A phenylalanine on one strand of the target, a DUF1330 domain-containing protein, lies in a site that also takes in nearby loops and a helix lined with alanines and glutamates. The binder is a 94-residue minibinder. Its structures and binding effects, however believable, are computed predictions and have not been measured.

Target: MSAYVVFTRESTSDAEQMAQYAEKAPLAREGRDLTPLAFYGKFEVLEGSDIEGAVILRFPDMAAAREWYNSPEYQDALQHRLKGANYRVFIIEGLKETV

Starting design: SPGEKFSAEEILELMKDPEFAEKAKKLFANMKKHLARLFQSFIDAFEKNGGKMSKEEAAFRMQQIYSVKELYELEFNRLVREFLSSEDGGEFKQ

Computed backbone of the complex, before any changes:
């Protein structure tokens, strides 16, 4: 079953750090089956607190998503995101796909 | 308010404040540097792949560039709001 990593950016405090994250995070994509489905596109908050944007990445399964998140390349980029912004980030398993 | 816009008059008045002007200059310089690096990365990837890139990959890379520009626009707006709110003569600290 596919898995999805969902990000909501709640606030940004340091654009410089976020820019460094943006430069480094793509390096963690190489050699992986990772498909951006949404990347800071137009959005509308229907309920709850405001956000600045959202990202949805598709992976082949939960294990692939975890491996990417824990990869040395992503963890290096992540340090900039943690310094620059407040996010909610989670992995959710997709529905069972029929062949 | 998502009014976003500050009048040109407001911005011109803020530019008279040397602290605002210095911070705005640094913000713009940093934005230019990072946008240039992202564009260069896009160009390098295109050239490394024999002058070819899928429409999907190009769209994603352009969206990365747009998202960084938006981050700097948000930071500039915060800078403006901070200085406008400190006009009352109180100490303003960020």
């Amino acid at each position: 079953m596919s898995a999805y990593v969902v990000f909501t950016r709640e606030s940004t405090s340091d654009a410089e750090q976020m820019a460094q994250y943006a430069e480094k995070a793509p390096l963690a994509r190489e050699g992986r089956d990772l498909t951006p489905l949404a990347f800071y596109g137009k959005f509308e908050v229907l309920e709850g607190s405001d956000i600045e944007g959202a990202v949805i990445l598709r992976f082949p399964d939960m294990a692939a998503a975890r491996e990417w998140y824990n990869s040395p390349e992503y963890q290096d980029a992540l340090q900039h995101r943690l310094k620059g912004a407040n996010y909610r980030v989670f992995i959710i398993e997709g529905l069972k796909e029929t062949v | 308010s998502p009014g976003e816009k500050f009048s040109a008059e407001e911005i011109l008045e803020l530019m008279k404040d040397p602290e605002f002007a210095e911070k705005a200059k640094k913000l713009f310089a940093n934005m230019k540097k990072h946008l240039a690096r992202l564009f260069q990365s896009f160009i390098d990837a295109f050239e490394k792949n024999g002058g070819k890139m899928s429409k999907e990959e190009a769209a994603f890379r352009m969206q990365q560039i747009y998202s960084v520009k938006e981050l700097y626009e948000l930071e500039f707006n915060r800078l403006v709001r901070e200085f406008l709110s400190s006009e009352d003569g109180g100490e303003f600290k960020q």

The binder's helix 2 faces target E16, A19 and E23, while its helix 3 stretches from target R29 past F39 to T12. Each design adds binder edits to the working design, the best so far, and is compared with it.

Q: What do Q64M/L74F, both in helix 3, do to the starting design?

A: Predicted binding is about the same. M64 keeps the glutamine's contact with target F39 and also reaches A22 and P26, while F74 lies against target E52 as the leucine did. The extra nonpolar contact brings no clear gain, and neither edit is kept.

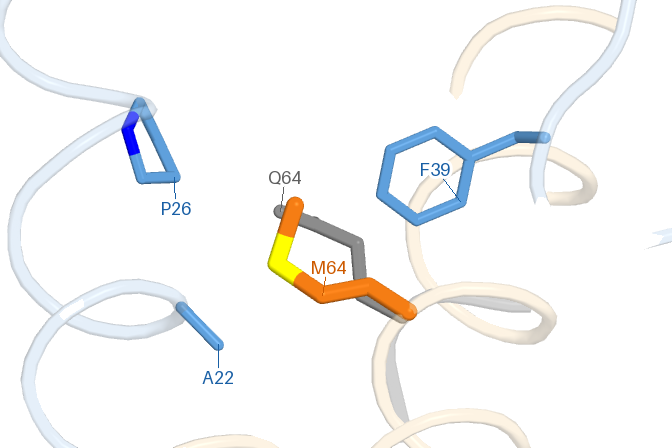
Q64M beside target A22, P26 and F39, with the old side chain gray, the new one orange and target residues blue. Dashes in these pictures mark polar contacts in a single prediction; the text goes by what most predictions agree on, which may be fewer bonds.

Q: How does F60I/Y72W, also in helix 3, compare?

A: It is expected to be a much weaker binder. I60 still meets target R29, P36 and F39, but a branched side chain may cover them less well than a flat ring. W72 stays on target A15 without the tyrosine's hydrogen bond to E16. Either edit could be responsible.

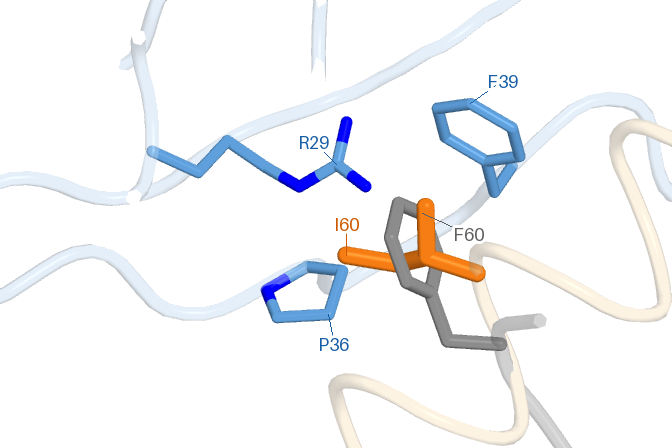
F60I with target R29, P36 and F39.

Q: What follows from R37E in helix 2 together with Y72F?

A: The design is less likely to bind, by the model. R37 formed a salt bridge with target E23, so a glutamate there probably turns attraction into repulsion. F72 touches target A15 and A19 but has no hydroxyl for E16. Binder K33 also loses its salt bridge to target E16.

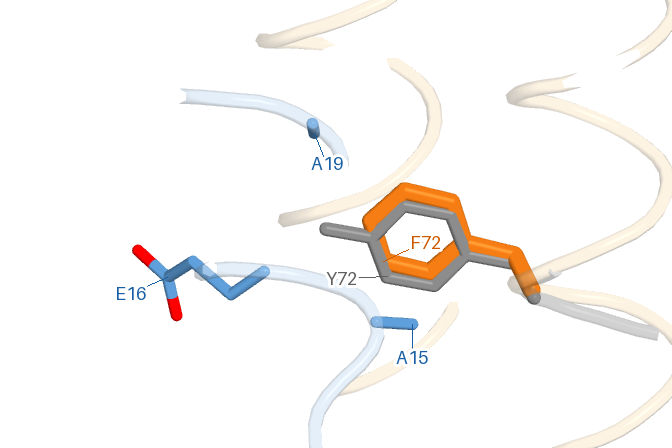
Y72F with target A15, E16 and A19.

Q: What about N30S/L71V, in helices 2 and 3 respectively?

A: This design is predicted to bind more tightly. S30, like the asparagine, only grazes target E16. L71 lay against target R9, T12 and M18, whereas V71 sits on T12 and A15. Binder E70 gains a salt bridge to target R9, perhaps because the shorter valine leaves room, although Y72 loses its hydrogen bond to target E16. The pair is carried forward as the working design.

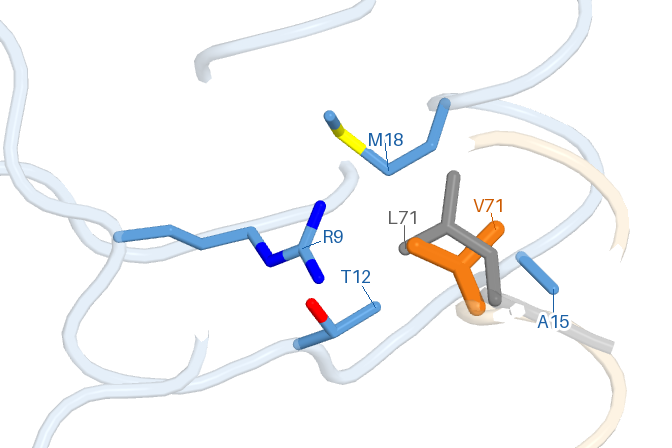
L71V with target R9, T12, A15 and M18.

Q: How does helix 3 respond to F60E/Q63I?

A: Binding is predicted to be far weaker, and the model finds no reliable placement for the binder. Glutamate would put a charge where F60 covered target P36 and F39. Isoleucine cannot reproduce Q63's hydrogen bonds to the backbone of target F39 and Y40. Both explanations are inferred from the old contacts alone.

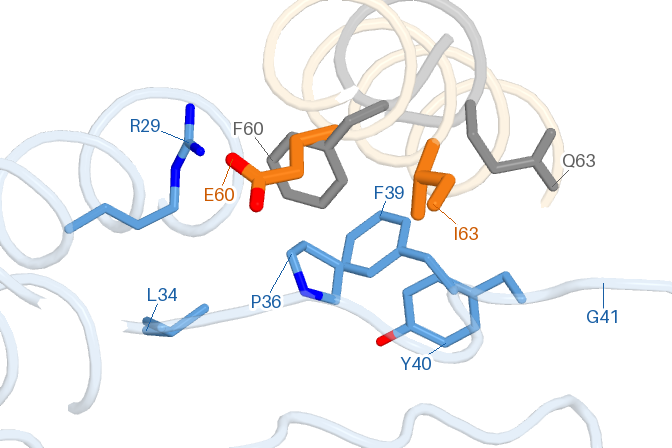
F60E/Q63I laid onto the earlier design's pose, with target R29, L34, P36, F39, Y40 and G41.

Q: And S30A/Q63R?

A: The design is expected to bind about as well. A30 remains marginal to target E16. R63 gives up the backbone hydrogen bonds but still rests on target F39, so those bonds appear not to be indispensable. Binder Y72 regains its bond to target E16 as K33 loses its own. The working design stands.

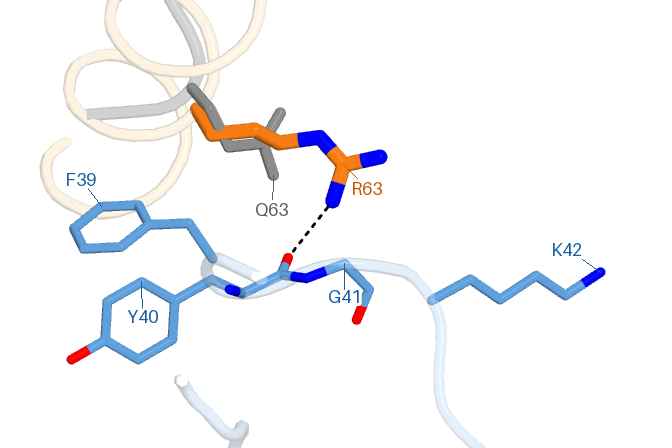
Q63R with target F39, Y40, G41 and K42.

Q: What happens with Q64F/Y72W?

A: By the model, this design is much less likely to bind, and its position on the target is uncertain. In the working design, Q64 touches target F39 and hydrogen-bonds to the A22 backbone, while Y72 rests on target A15. The larger rings may not fit. W72 has now appeared in two large losses, though never alone.

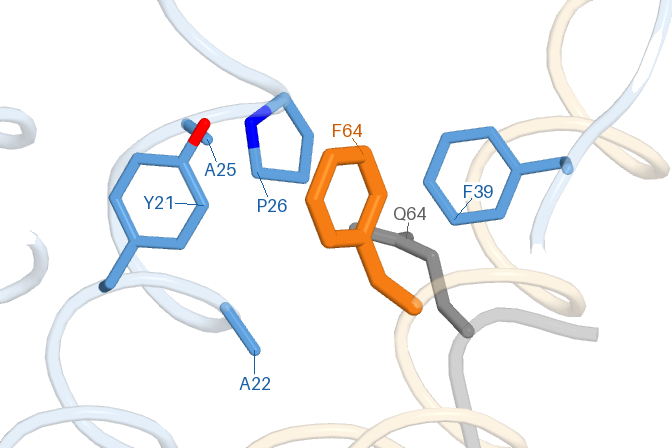
Q64F with target Y21, A22, A25, P26 and F39.

Q: What is the effect of R37E/R78E, which reverses a charge on each helix?

A: A far weaker binder is expected. E37 again confronts target E23 with a like charge. E78, in helix 3, loses the arginine's hydrogen bond to the target T12 backbone and its contact with S13. Binder K33 and H34 also lose their bonds to target E16. Added negative charge probably suits this acidic surface poorly.

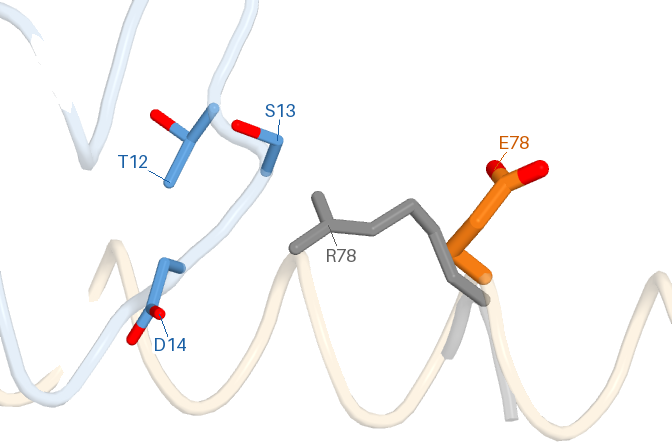
R78E with target T12, S13 and D14.

Q: Where does E70D/E75K, in helix 3, leave the design?

A: It is predicted to bind much more weakly. D70 keeps the charge but loses the salt bridge to target R9, presumably for lack of reach. K75 removes a like-charge pairing with target D14, yet loses the hydrogen bond to the A15 backbone and scarcely meets that residue. Binder Q63's backbone bonds vanish too, hinting at a wider shift.

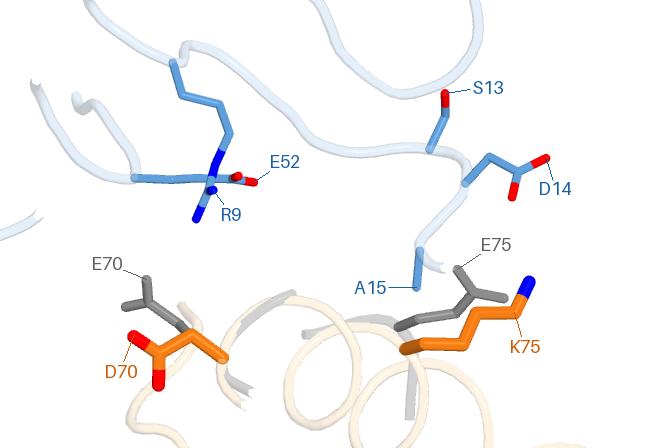
E75K/E70D with target R9, S13, D14, A15 and E52.

Q: How does S30H/E57W fare?

A: The model makes it less likely to bind. H30 only brushes target E16, and binder K33 loses its salt bridge there. In helix 3, W57 gives up the glutamate's salt bridge to target R29 and finds no lasting contact in return, a plausible source of the decline.

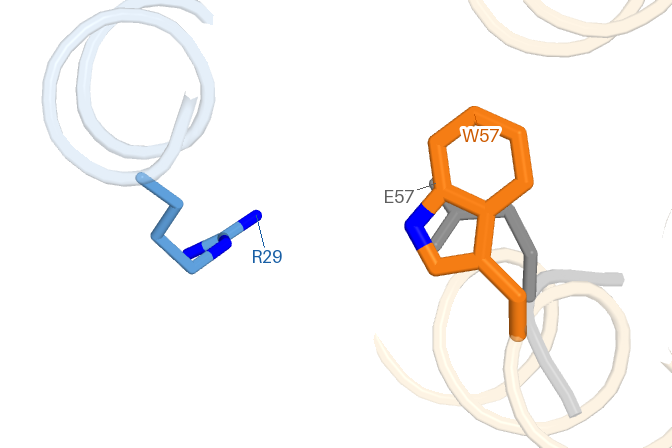
E57W with target R29.

Q: What comes of Q64L/G89E, both in helix 3?

A: The design is expected to be a stronger binder. L64 trades the hydrogen bond to the target A22 backbone for nonpolar contact with A22, while staying on F39. Leucine may fit this spot better than flexible methionine or bulky phenylalanine. Position 89 has no stable target contact before or after, but glutamate could steady the helix, so the credit cannot be divided. Both edits join the working design.

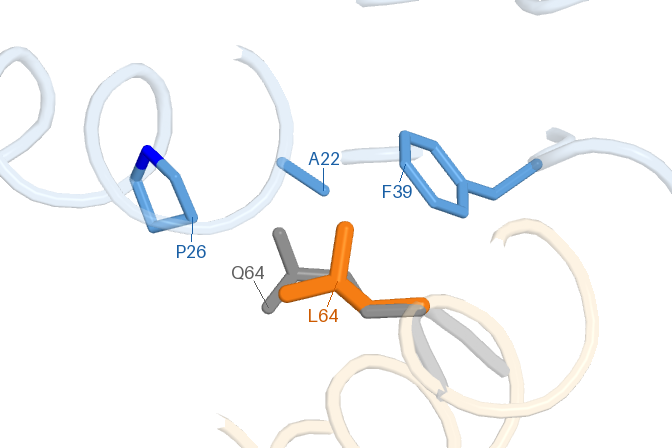
Q64L with target A22, P26 and F39.

Q: What does V68L/E75A do in helix 3?

A: Little changes in predicted binding. L68 rests on target A19 as the valine did. A75 loses the hydrogen bond to the target A15 backbone but also escapes the like charge of D14, effects that may offset each other. Binder E70's salt bridge to target R9 disappears as well. Neither edit is kept.

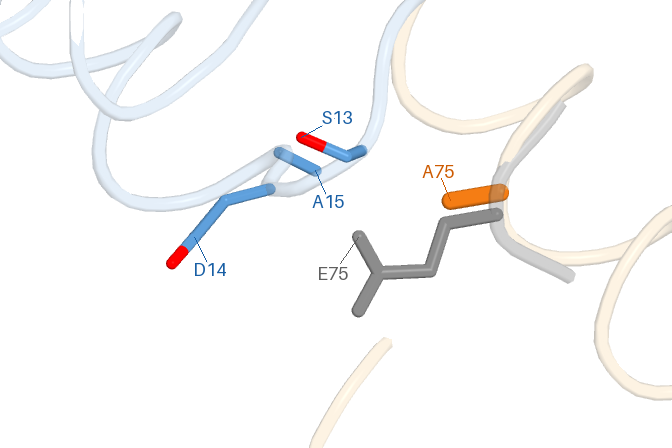
E75A with target S13, D14 and A15.

Q: And if the pairing is V68L/K69I?

A: The design is about as likely to bind, by the model. L68 again lies on target A19, and neither side chain at 69 holds a target contact. Binder S30 gains a hydrogen bond to target E16, while V71 slips off target T12. Position 68 seems to accept either aliphatic residue, and the working design is unchanged.

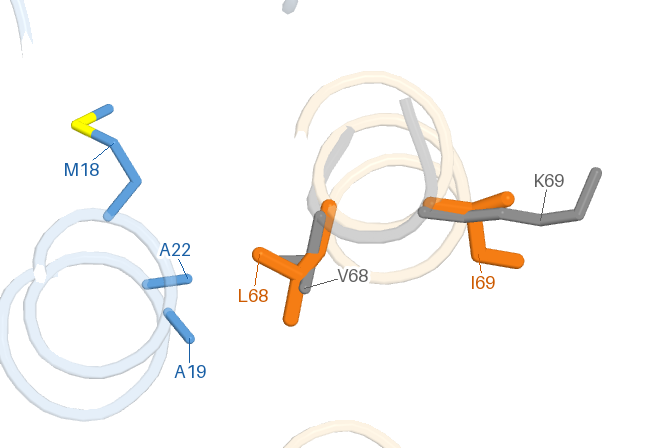
V68L/K69I with target M18, A19 and A22.

Q: What results from S30I/R78N?

A: Much weaker binding is predicted. I30 now presses on target E16, which loses its salt bridge with binder K33. N78 drops the hydrogen bond to the target T12 backbone and makes no lasting contact. Farther away, binder Q63 stops resting on target F39 and Y72 leaves target A19, so the disturbance looks more than local.

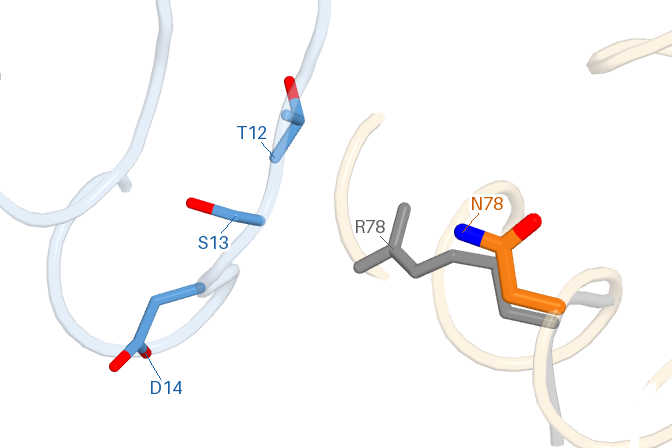
R78N with target T12, S13 and D14.

Q: How does Q63Y/Y72L compare with the working design?

A: It is much less likely to bind, by the model. Y63 touches target F39 without the backbone hydrogen bonds, but so did the tolerated R63. L72 hardly reaches target A15 and leaves A19, both of which the tyrosine covered. Binder F60 shifts from target P36 toward A25 and P26, and E57 loses its bridge to target R29, suggesting an altered seating.

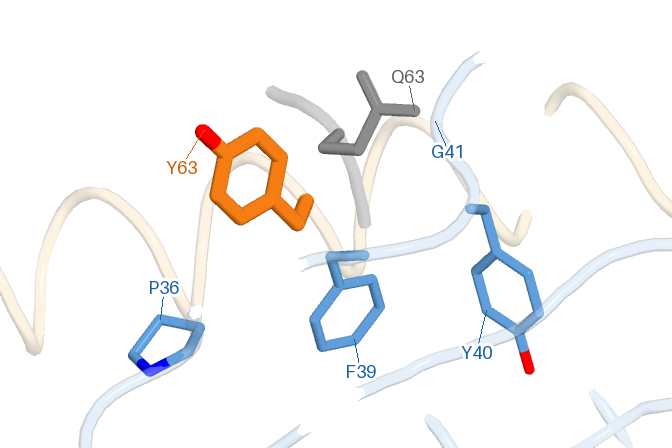
Q63Y with target P36, F39, Y40 and G41.

Q: What about L38W in helix 2, joined by Y72F?

A: This is expected to be a much weaker binder. L38 nestled against target A22 and E23, whereas W38 makes no stable contact, perhaps because it is too large for that space. F72 preserves the contacts with target A15 and A19. That points toward position 38, although Y72F was also part of an earlier loss.

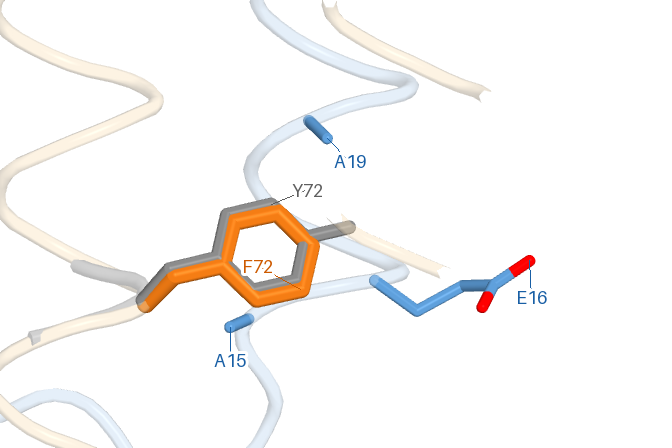
Y72F with target A15, E16 and A19.

Q: What does F60M/V71E bring?

A: The design is predicted to bind more weakly. M60 keeps the ring's neighbours, target R29, P36 and F39. E71 touches target T12 and M18 and forms a salt bridge with R9, but leaves A15. The new bridge may not repay the loss of an aromatic face at 60 or the cost of partly burying a charge at 71.

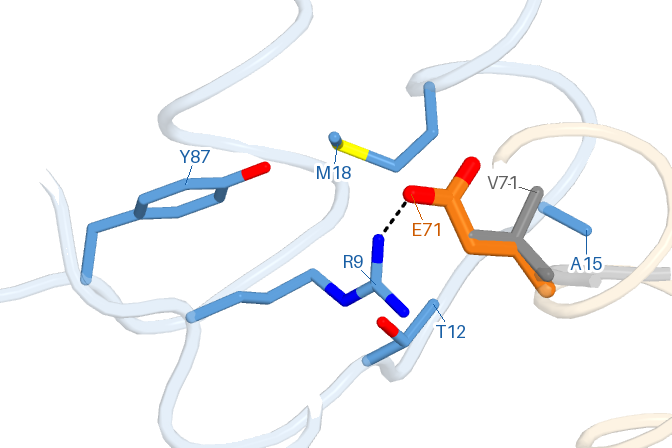
V71E with target R9, T12, A15, M18 and Y87.

Q: How does the binder respond to H34K/Q63D, one edit on each helix?

A: It becomes far less likely to bind, by the model. Binder H34 hydrogen-bonded to target E16 and E23. K34 lies against E16 and A19 but makes neither bond, despite its complementary charge. D63 stays on target F39 without bonding to the backbone. The histidine's geometry may matter more than charge, though the aspartate could share the blame.

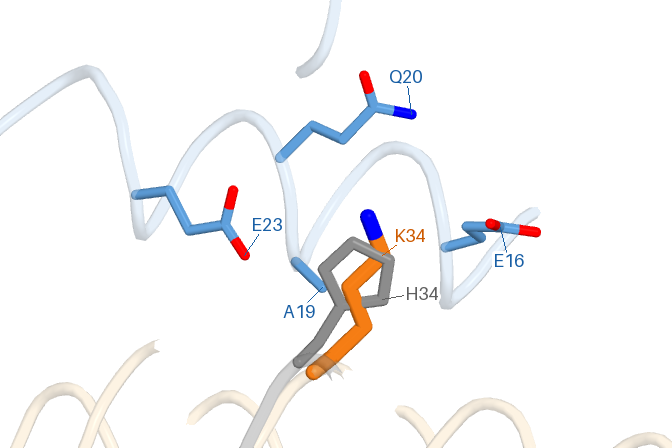
H34K with target E16, A19, Q20 and E23.

Q: What happens with R37I/R78L?

A: Binding is predicted to stay roughly level. I37 lies against target E23 without a salt bridge, L78 only skims target T12, and binder K33 loses its bridge to target E16. These polar links therefore seem dispensable, and their absence alone is unlikely to explain the earlier losses at 37 and 78. The edits are not kept.

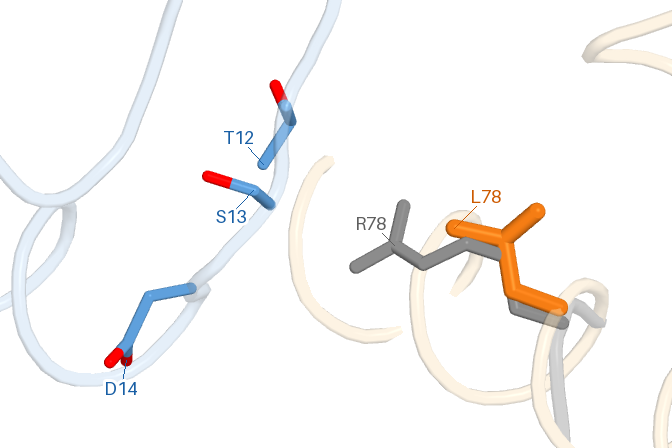
R78L with target T12, S13 and D14.

The best design overall carries N30S/Q64L/L71V/G89E. It is predicted to bind more tightly than the start, with a confidently modelled interface.

Final design: SPGEKFSAEEILELMKDPEFAEKAKKLFASMKKHLARLFQSFIDAFEKNGGKMSKEEAAFRMQLIYSVKEVYELEFNRLVREFLSSEDEGEFKQ

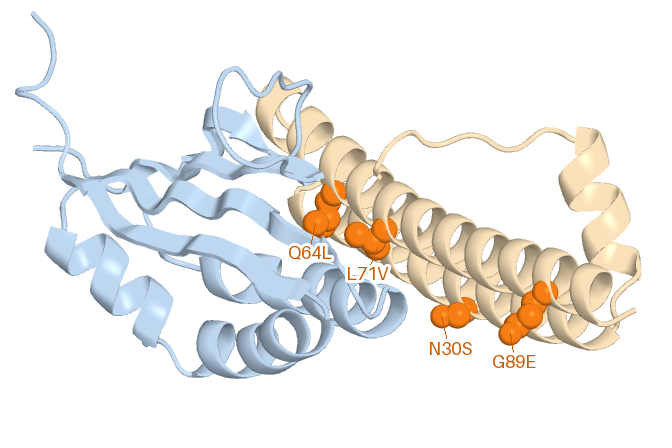
The final complex, with the target pale blue, the binder pale orange and side chains that differ from the start as orange spheres.

Since every edit came paired, the preferences are inferences. The predictions favor a nonpolar core along binder helix 3: aromatic F60 over target P36 and F39, medium-sized L64 between target A22 and F39, valine or leucine at 68, compact V71 by target T12 and M18, and Y72 over target A15 and A19. Around that core they favor glutamine or arginine at 63 and glutamates at 57 and 70, facing target R29 and R9. In binder helix 2 they favor H34 spanning target E16 and E23, L38 beside target A22, and a small residue at 30.

Binder positions 37 and 78 appear to accept aliphatic replacements, and 75 an alanine. The predictions argue against glutamate at 37 or 78, lysine at 34 or 75, large rings at 38 or 64, and replacing F60 or Y72.